Scientist: The target is a HIT family protein, with this sequence: MSDFKLHPRLEKDCYVLGDFPLCQVLMMDDHQYPWFILVPKREETELYQLHSCDLSQFWRESKWLSQALVDVFSPDKLNVASLGNVVPQLHVHHIARYETDPVWPAPIWGQRPSLDYPMAEAEARLDLIRDKLSERLESVPSNSELEL

The starting design is a 94-residue minibinder: MTEEERARLDHLSFVQQAPFRRIAKLLERAVEFGKITEEEDDEIVMAIIPDLRRGRRGQLTIAESREIVRRLEALLAEVEAQDREIRAEEAARQ

Structure prediction before any mutation:
């Protein structure tokens, strides 16, 4: 039984892709950028506050996600950032950037309104990344109806 | 868990999340346009979030998951109808 609760703003803005051992993995609903978020399932609100083993695990999971993003999207750069001014729950952005994206070289915040994914495209991207991460993501326990 | 069971759970989770995302955005517009209060927006959103969490944790039956999808799609239709009225009012004010 987990006490972890994703912040309502992240629930509203993101698709939940799955879970790593420490972090919940999200995709921001903005079709303009391949934009993913790691949320450590902890109460600490800053990375430096994490216990040493959690901090090490966080960066291991960041490496797993980053490699998947590079493999799938072939970006010119990854932007990795923790902001937290609007949503204080600790969450770390991982964004695949291209020199041709709409706002290069600026950070993506404050530049353009978001552009929602068409539903089929959102599901396809989530499935692609889940497949790439299949050996890392934790299984969700099936309910009894699924087992029958 | 088999790959087929995983894919089915992923799909059920997605079909709950996508309508919710849309509802949430349209409710924010309704607040901005003065059609509902922030408190009314929060009540609607916070009533849905626990079901989404249970779905992600594998704590819903297939029947429960389908019922949640049905309710979200019905709510989305209501919220989209309200948004069409908002857009019509915006157009009339030009």
């Amino acid at each position: 039984m987990s006490d972890f609760k994703l912040h309502p703003r992240l629930e509203k803005d993101c698709y939940v892709l799955g879970d790593f051992p420490l972090c919940q993995v999200l995709m921001m609903d903005d079709h303009q950028y391949p934009w993913f978020i790691l949320v450590p399932k902890r109460e600490e609100t800053e990375l430096y506050q994490l216990h040493s083993c959690d901090l090490s695990q966080f960066w291991r999971e960041s490496k797993w996600l980053s490699q998947a993003l590079v493999d799938v999207f072939s970006p010119d750069k990854l932007n990795v950032a923790s902001l937290g001014n609007v949503v204080p729950q600790l969450h770390v952005h991982h964004i695949a950037r291209y020199e041709t994206d709409p706002v290069w070289p600026a950070p993506i915040w404050g530049q353009r309104p978001s552009l929602d994914y068409p539903m089929a495209e959102a599901e396809a991207r989530l499935d692609l990344i889940r497949d790439k991460l299949s050996e890392r993501l934790e299984s969700v326990p099936s309910n009894s109806e699924l087992e029958l | 868990m088999t790959e087929e069971e995983r894919a089915r759970l992923d799909h059920l989770s997605f079909v709950q999340q996508a309508p919710f995302r849309r509802i949430a955005k349209l409710l924010e517009r309704a607040v901005e346009f003065g059609k509902i209060t922030e408190e009314e927006d929060d009540e609607i959103v916070m009533a849905i979030i626990p079901d989404l969490r249970r779905g992600r944790r594998g704590q819903l039956t297939i029947a429960e998951s389908r019922e949640i999808v049905r309710r979200l799609e019905a709510l989305l239709a209501e919220v989209e109808a309200q948004d069409r009225e908002i857009r019509a009012e915006e157009a009339a004010r030009q």

Where do they meet?

Colleague: All the structures and changes in binding here are predictions, not measurements. On the binder's first helix, F14 nestles among target Y15, M119, A122, E123 and L126. Farther along, binder R21 lies against the target stretch from K12 to Y15, and binder E28 pairs with target R9 and K12. The second helix covers target P8 and E11, and the third reaches target E145 and L146.

Scientist: What does mutating the binder with S13Y+R21K do?

Colleague: The calculation strongly disfavors it. In the first helix, S13 has no stable partner, and tyrosine only grazes target V16. R21 hydrogen-bonds to the backbone of target K12 and D13 and forms a salt bridge with D29. Lysine bonds to the backbone of target E11 and C14 instead, without that bridge. Binder D10 also loses target R130. Neither mutation can be blamed alone.

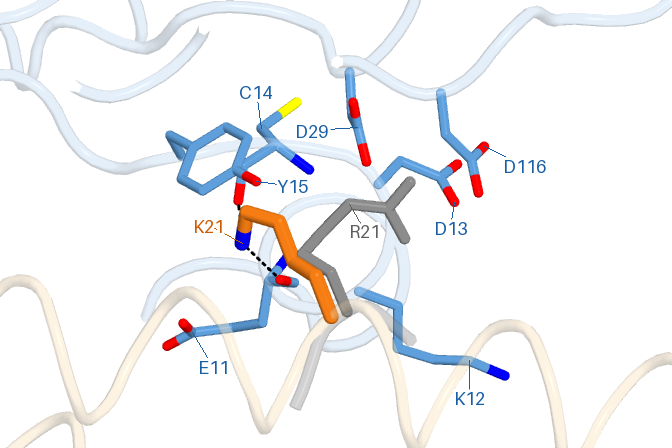
R21K beside target E11 to Y15 and D29, with the old side chain gray, the new one orange and target residues blue. The close-ups each come from a single predicted structure, whose polar contacts are dashed; the text counts only contacts that most of the models share.

Scientist: What about F14W+R57K?

Colleague: That is expected to hurt badly. F14 occupies the largely nonpolar patch around target Y15 and L126, while R57, in the second helix, hydrogen-bonds to the backbone of target F4. The variant has no reliable placement, so crowding by tryptophan and lysine's shorter reach are only possible explanations.

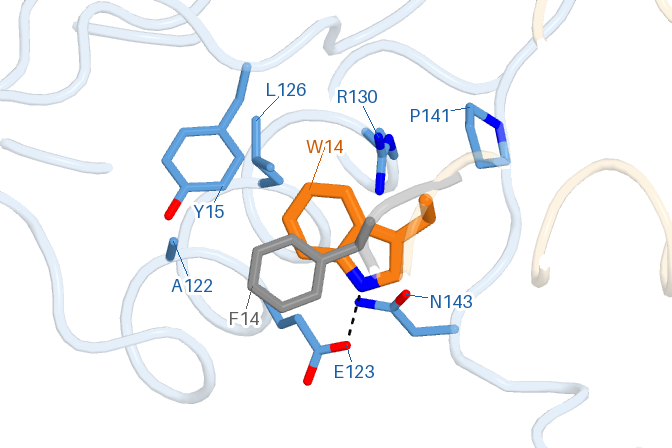
F14W with target Y15, A122, E123 and L126.

Scientist: And G58W+L60H, in the loop after the second helix?

Colleague: It is heavily disfavored. Both original residues brush target N143, and G58 also skims target V140. Such light contacts explain little, and the new ones are uncertain. Replacing a flexible glycine might strain the loop.

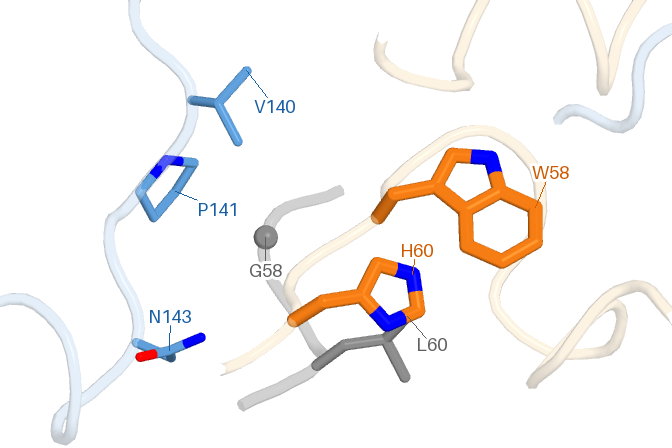
G58W+L60H overlaid on the earlier pose, near target V140, P141 and N143.

Scientist: How does K25T fare alone?

Colleague: It is expected to hurt a great deal. From the first helix, K25 hydrogen-bonds to target S114 and forms a salt bridge with D116. The variant cannot be positioned with confidence, but threonine is neutral and probably too short to replace those links.

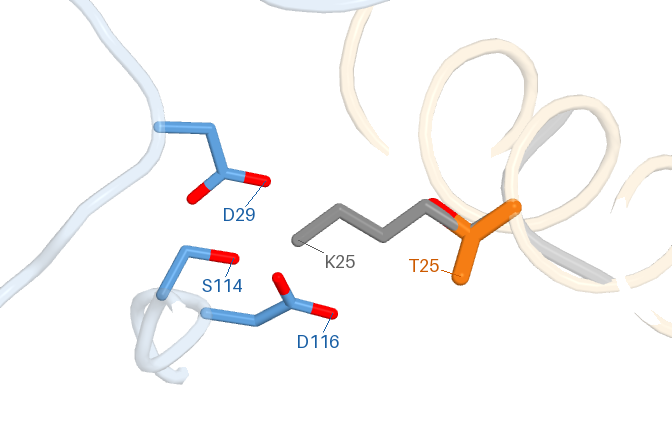
K25T superimposed on the earlier pose, with target D29, S114 and D116.

Scientist: What happens with Q17F+R57W?

Colleague: The calculation is firmly against it. Q17, in the first helix, rests on target Y15 and V16 and hydrogen-bonds to the V16 backbone, which a phenylalanine side chain cannot do. Tryptophan may likewise forfeit R57's bond to target F4. This is inference, since no dependable arrangement emerges.

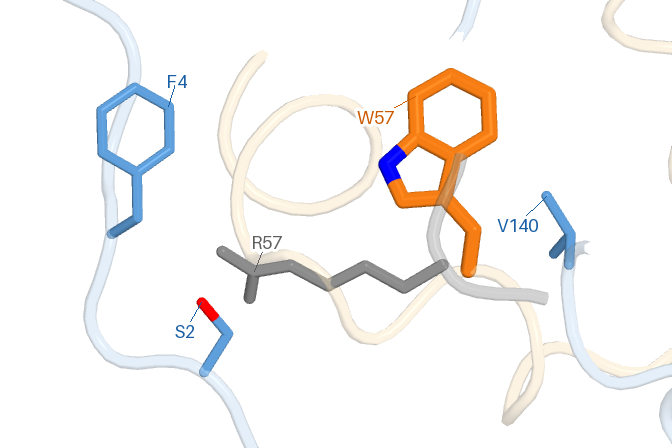
R57W placed on the earlier pose, near target S2, F4 and V140.

Scientist: And F14M?

Colleague: That is strongly disfavored. Methionine touches the same target residues as phenylalanine: Y15, M119, A122, E123 and L126. Elsewhere, binder D10 loses its salt bridge to target R130. Having the same neighbors need not mean fitting equally well, and a rigid, flat ring may fill this patch better than a flexible chain.

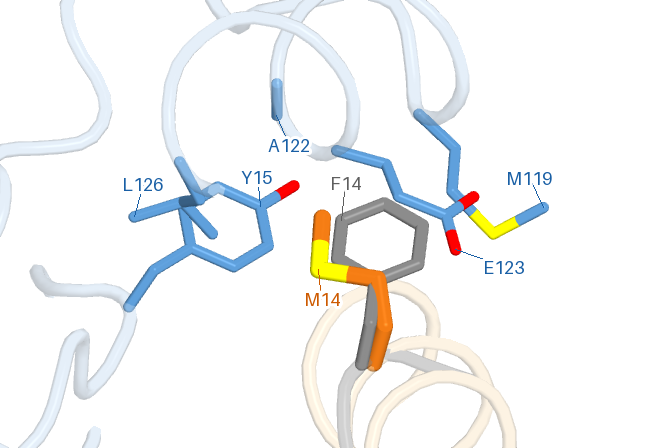
F14M among target Y15, M119, A122, E123 and L126.

Scientist: What comes of Q17I+V45E?

Colleague: The pair is expected to hurt severely. Isoleucine cannot supply Q17's side-chain hydrogen bond to target V16. V45, in the second helix, leans on target K12, and although glutamate could attract that lysine, it also puts charge where a nonpolar contact was. The variant's own contacts are unresolved.

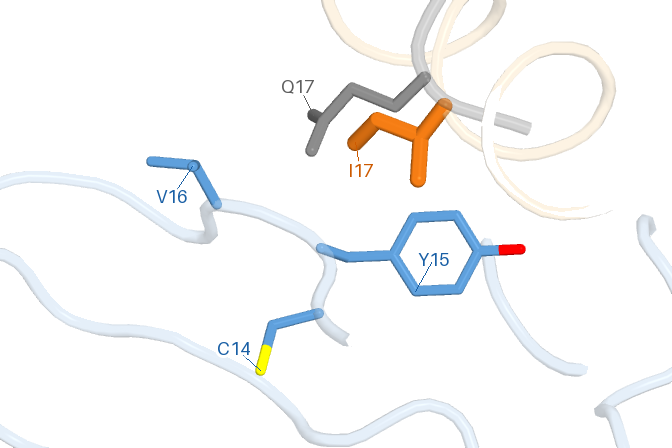
Q17I overlaid on the earlier pose, beside target C14, Y15 and V16.

Scientist: How about F20T+R56A?

Colleague: It is disfavored by a wide margin. F20, in the first helix, lies against target E11 and K12. R56, in the second, forms a salt bridge with that E11 and touches target V16. Shrinking both plausibly leaves this area poorly covered, though there is no trustworthy model to confirm it.

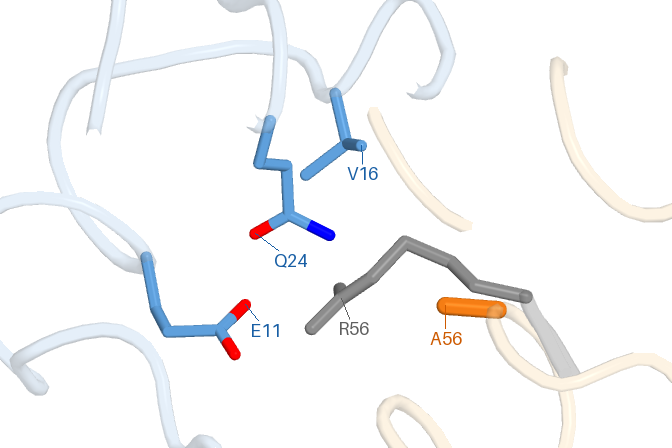
R56A set on the earlier pose, with target E11, V16 and Q24.

Scientist: What does V45Q do by itself?

Colleague: It is expected to hurt greatly, and the binder's placement becomes uncertain. Valine may suit the hydrocarbon stem of target K12 better than a polar amide does, but that contact hardly explains so large an effect.

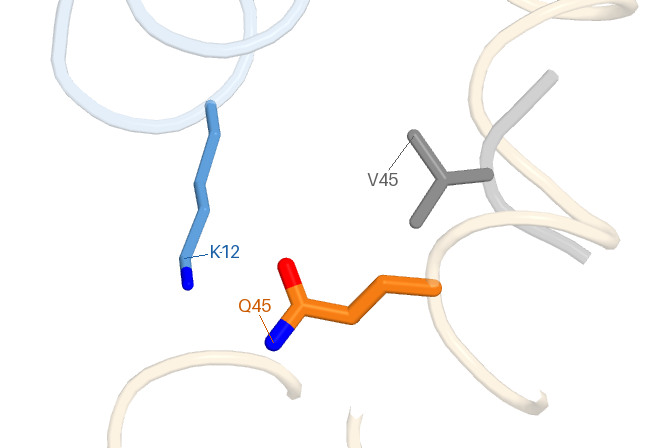
V45Q next to target K12.

Scientist: And R6Y+Q17R?

Colleague: The calculation sharply disfavors it. R6, early in the first helix, only skims target L137, E138 and S139. Arginine at 17 can donate hydrogen bonds, but may be too long to reproduce glutamine's bond to target V16. Without a credible model of the complex, the cause stays open.

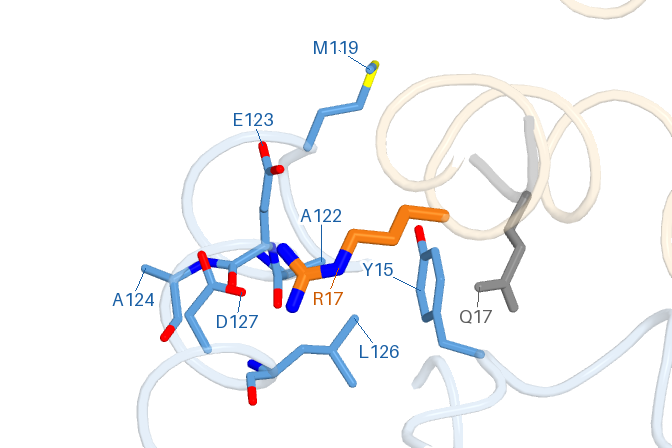
Q17R superimposed on the earlier pose, near target Y15, M119, E123 and L126.

Scientist: What about R6H+A24S?

Colleague: Together they are expected to hurt substantially. Histidine gives up R6's faint contact around target L137, while serine, in the first helix, sits against target K12 as alanine does. Binder D10 loses its bridge to target R130, and binder F20 loses target E11. These indirect losses may matter, but cannot be assigned to either mutation.

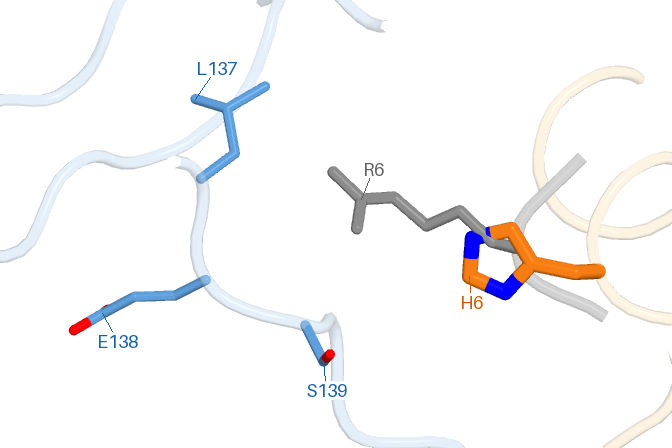
R6H with target L137, E138 and S139.

Scientist: How does A24S+E28D compare?

Colleague: It is favored, and replaces the starting design as the current lead. Serine keeps the contact with target K12, and aspartate retains glutamate's salt bridges to target R9 and K12. The shorter acid might hold them with less flexibility. However, it also approaches negatively charged target D13, and binder Q17 no longer rests against target V16, so the contacts don't clearly explain the gain. Both mutations carry forward as a pair.

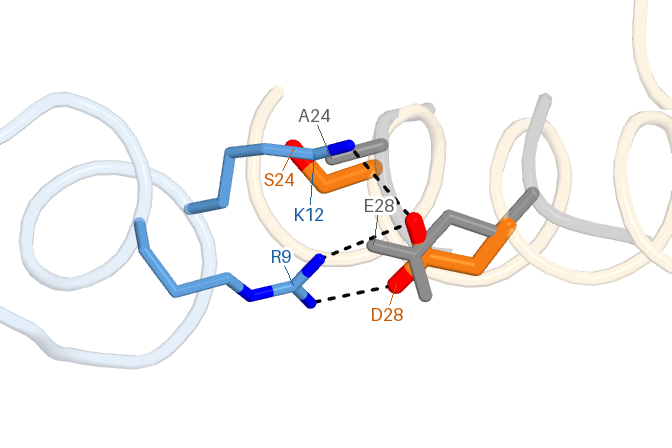
A24S+E28D beside target R9 and K12.

Scientist: From there, what does A18S+L60V do?

Colleague: That is expected to hurt considerably. A18, in the first helix, touches target M119, and loop residue L60 grazes target L146 in the current lead. A hydroxyl may suit the greasy methionine poorly, or branched valine may distort the loop. The variant's geometry is too uncertain to tell.

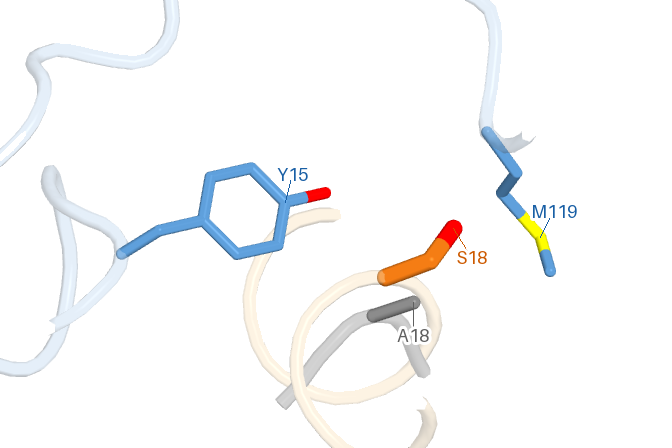
A18S placed on the earlier pose, with target Y15 and M119.

Scientist: And R6E+D28Y?

Colleague: It is heavily disfavored, with no settled placement. Tyrosine removes the charge that pairs D28 with target R9 and K12, a plausible cost. R6 only brushes target S134 and L137, but reversing its charge could contribute too.

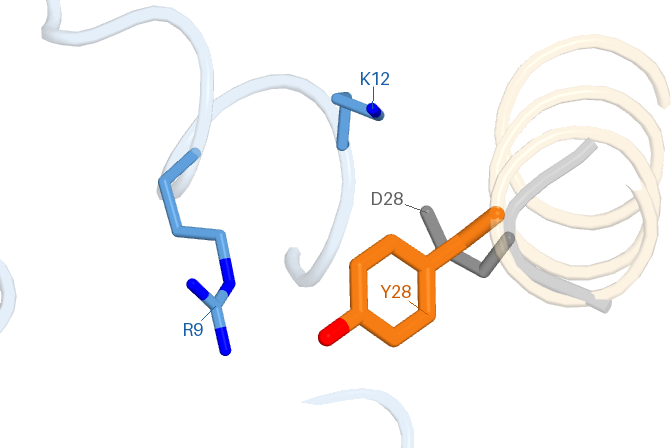
D28Y near target R9 and K12.

Scientist: What about R21K alone on the current lead?

Colleague: It is expected to help, and is carried forward. Here arginine already hydrogen-bonds to the backbone of target E11 and C14. Lysine keeps those bonds and still lies along target K12 to Y15, while letting go of D29. Binder D28 is also no longer close to target D13, which may ease repulsion. The contrast with S13Y+R21K could reflect either the absence of S13Y or the presence of A24S+E28D.

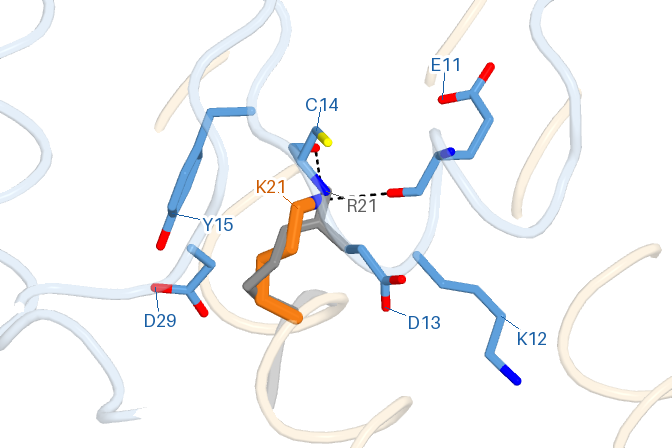
R21K alongside target E11, K12, D13, C14, Y15 and D29.

Scientist: And D10K?

Colleague: The calculation disfavors it. D10, in the first helix, forms a salt bridge with target R130 but sits near target D127. Lysine reverses this, pairing with D127 while facing the positive R130. Binder L9 also loses target V140. Either charge meets both attraction and repulsion here, and the aspartate arrangement appears to fit better.

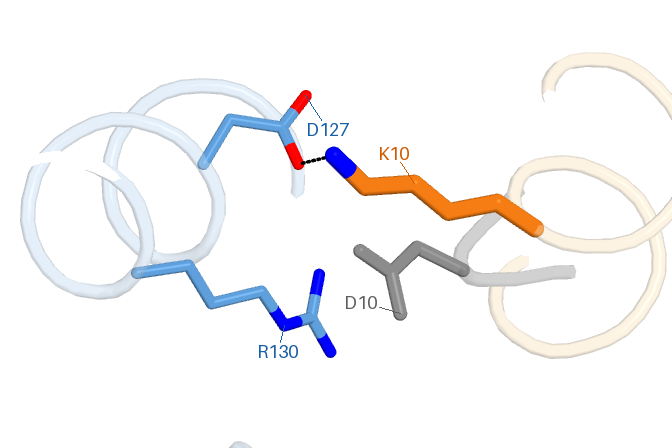
D10K with target D127 and R130.

Scientist: Which design comes out best overall?

Colleague: The one carrying R21K+A24S+E28D, which is strongly favored over the start and has a confidently predicted interface. Its sequence is: MTEEERARLDHLSFVQQAPFKRISKLLDRAVEFGKITEEEDDEIVMAIIPDLRRGRRGQLTIAESREIVRRLEALLAEVEAQDREIRAEEAARQ

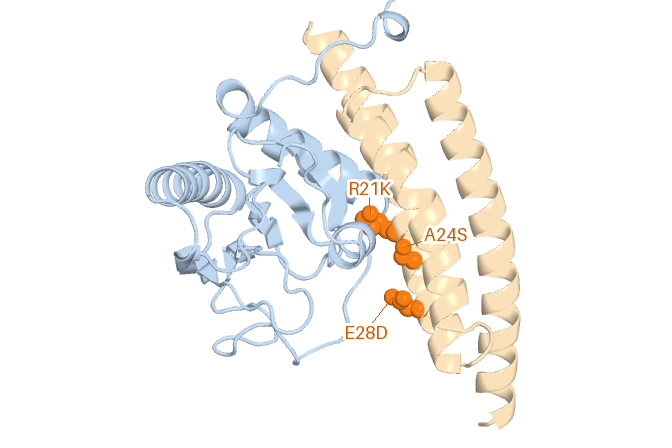
The whole final complex, with the target pale blue, the binder pale orange and the side chains changed by R21K+A24S+E28D as orange spheres.

Scientist: So what does this target want from a binder?

Colleague: The predictions favor a first helix with phenylalanine at 14 for the patch around target Y15 and L126, glutamine at 17 for the target V16 backbone, and lysine at 25 for target D116. They favor serine at 24 together with aspartate at 28, facing target R9 and K12, and in that setting lysine at 21 for the target backbone. Aspartate is preferred to lysine at 10. On the second helix, the favored design keeps valine at 45 against target K12, and arginines at 53, 56 and 57 toward target E11 and F4.

The clearest things to avoid are F14M, K25T and V45Q, each strongly disfavored alone. The case for keeping binder Q17, A18, F20, R56 and R57 is less direct, because they change only in pairs. Overall, the calculation favors modest adjustments that preserve charge pairing and backbone hydrogen bonds around target R9 to Y15.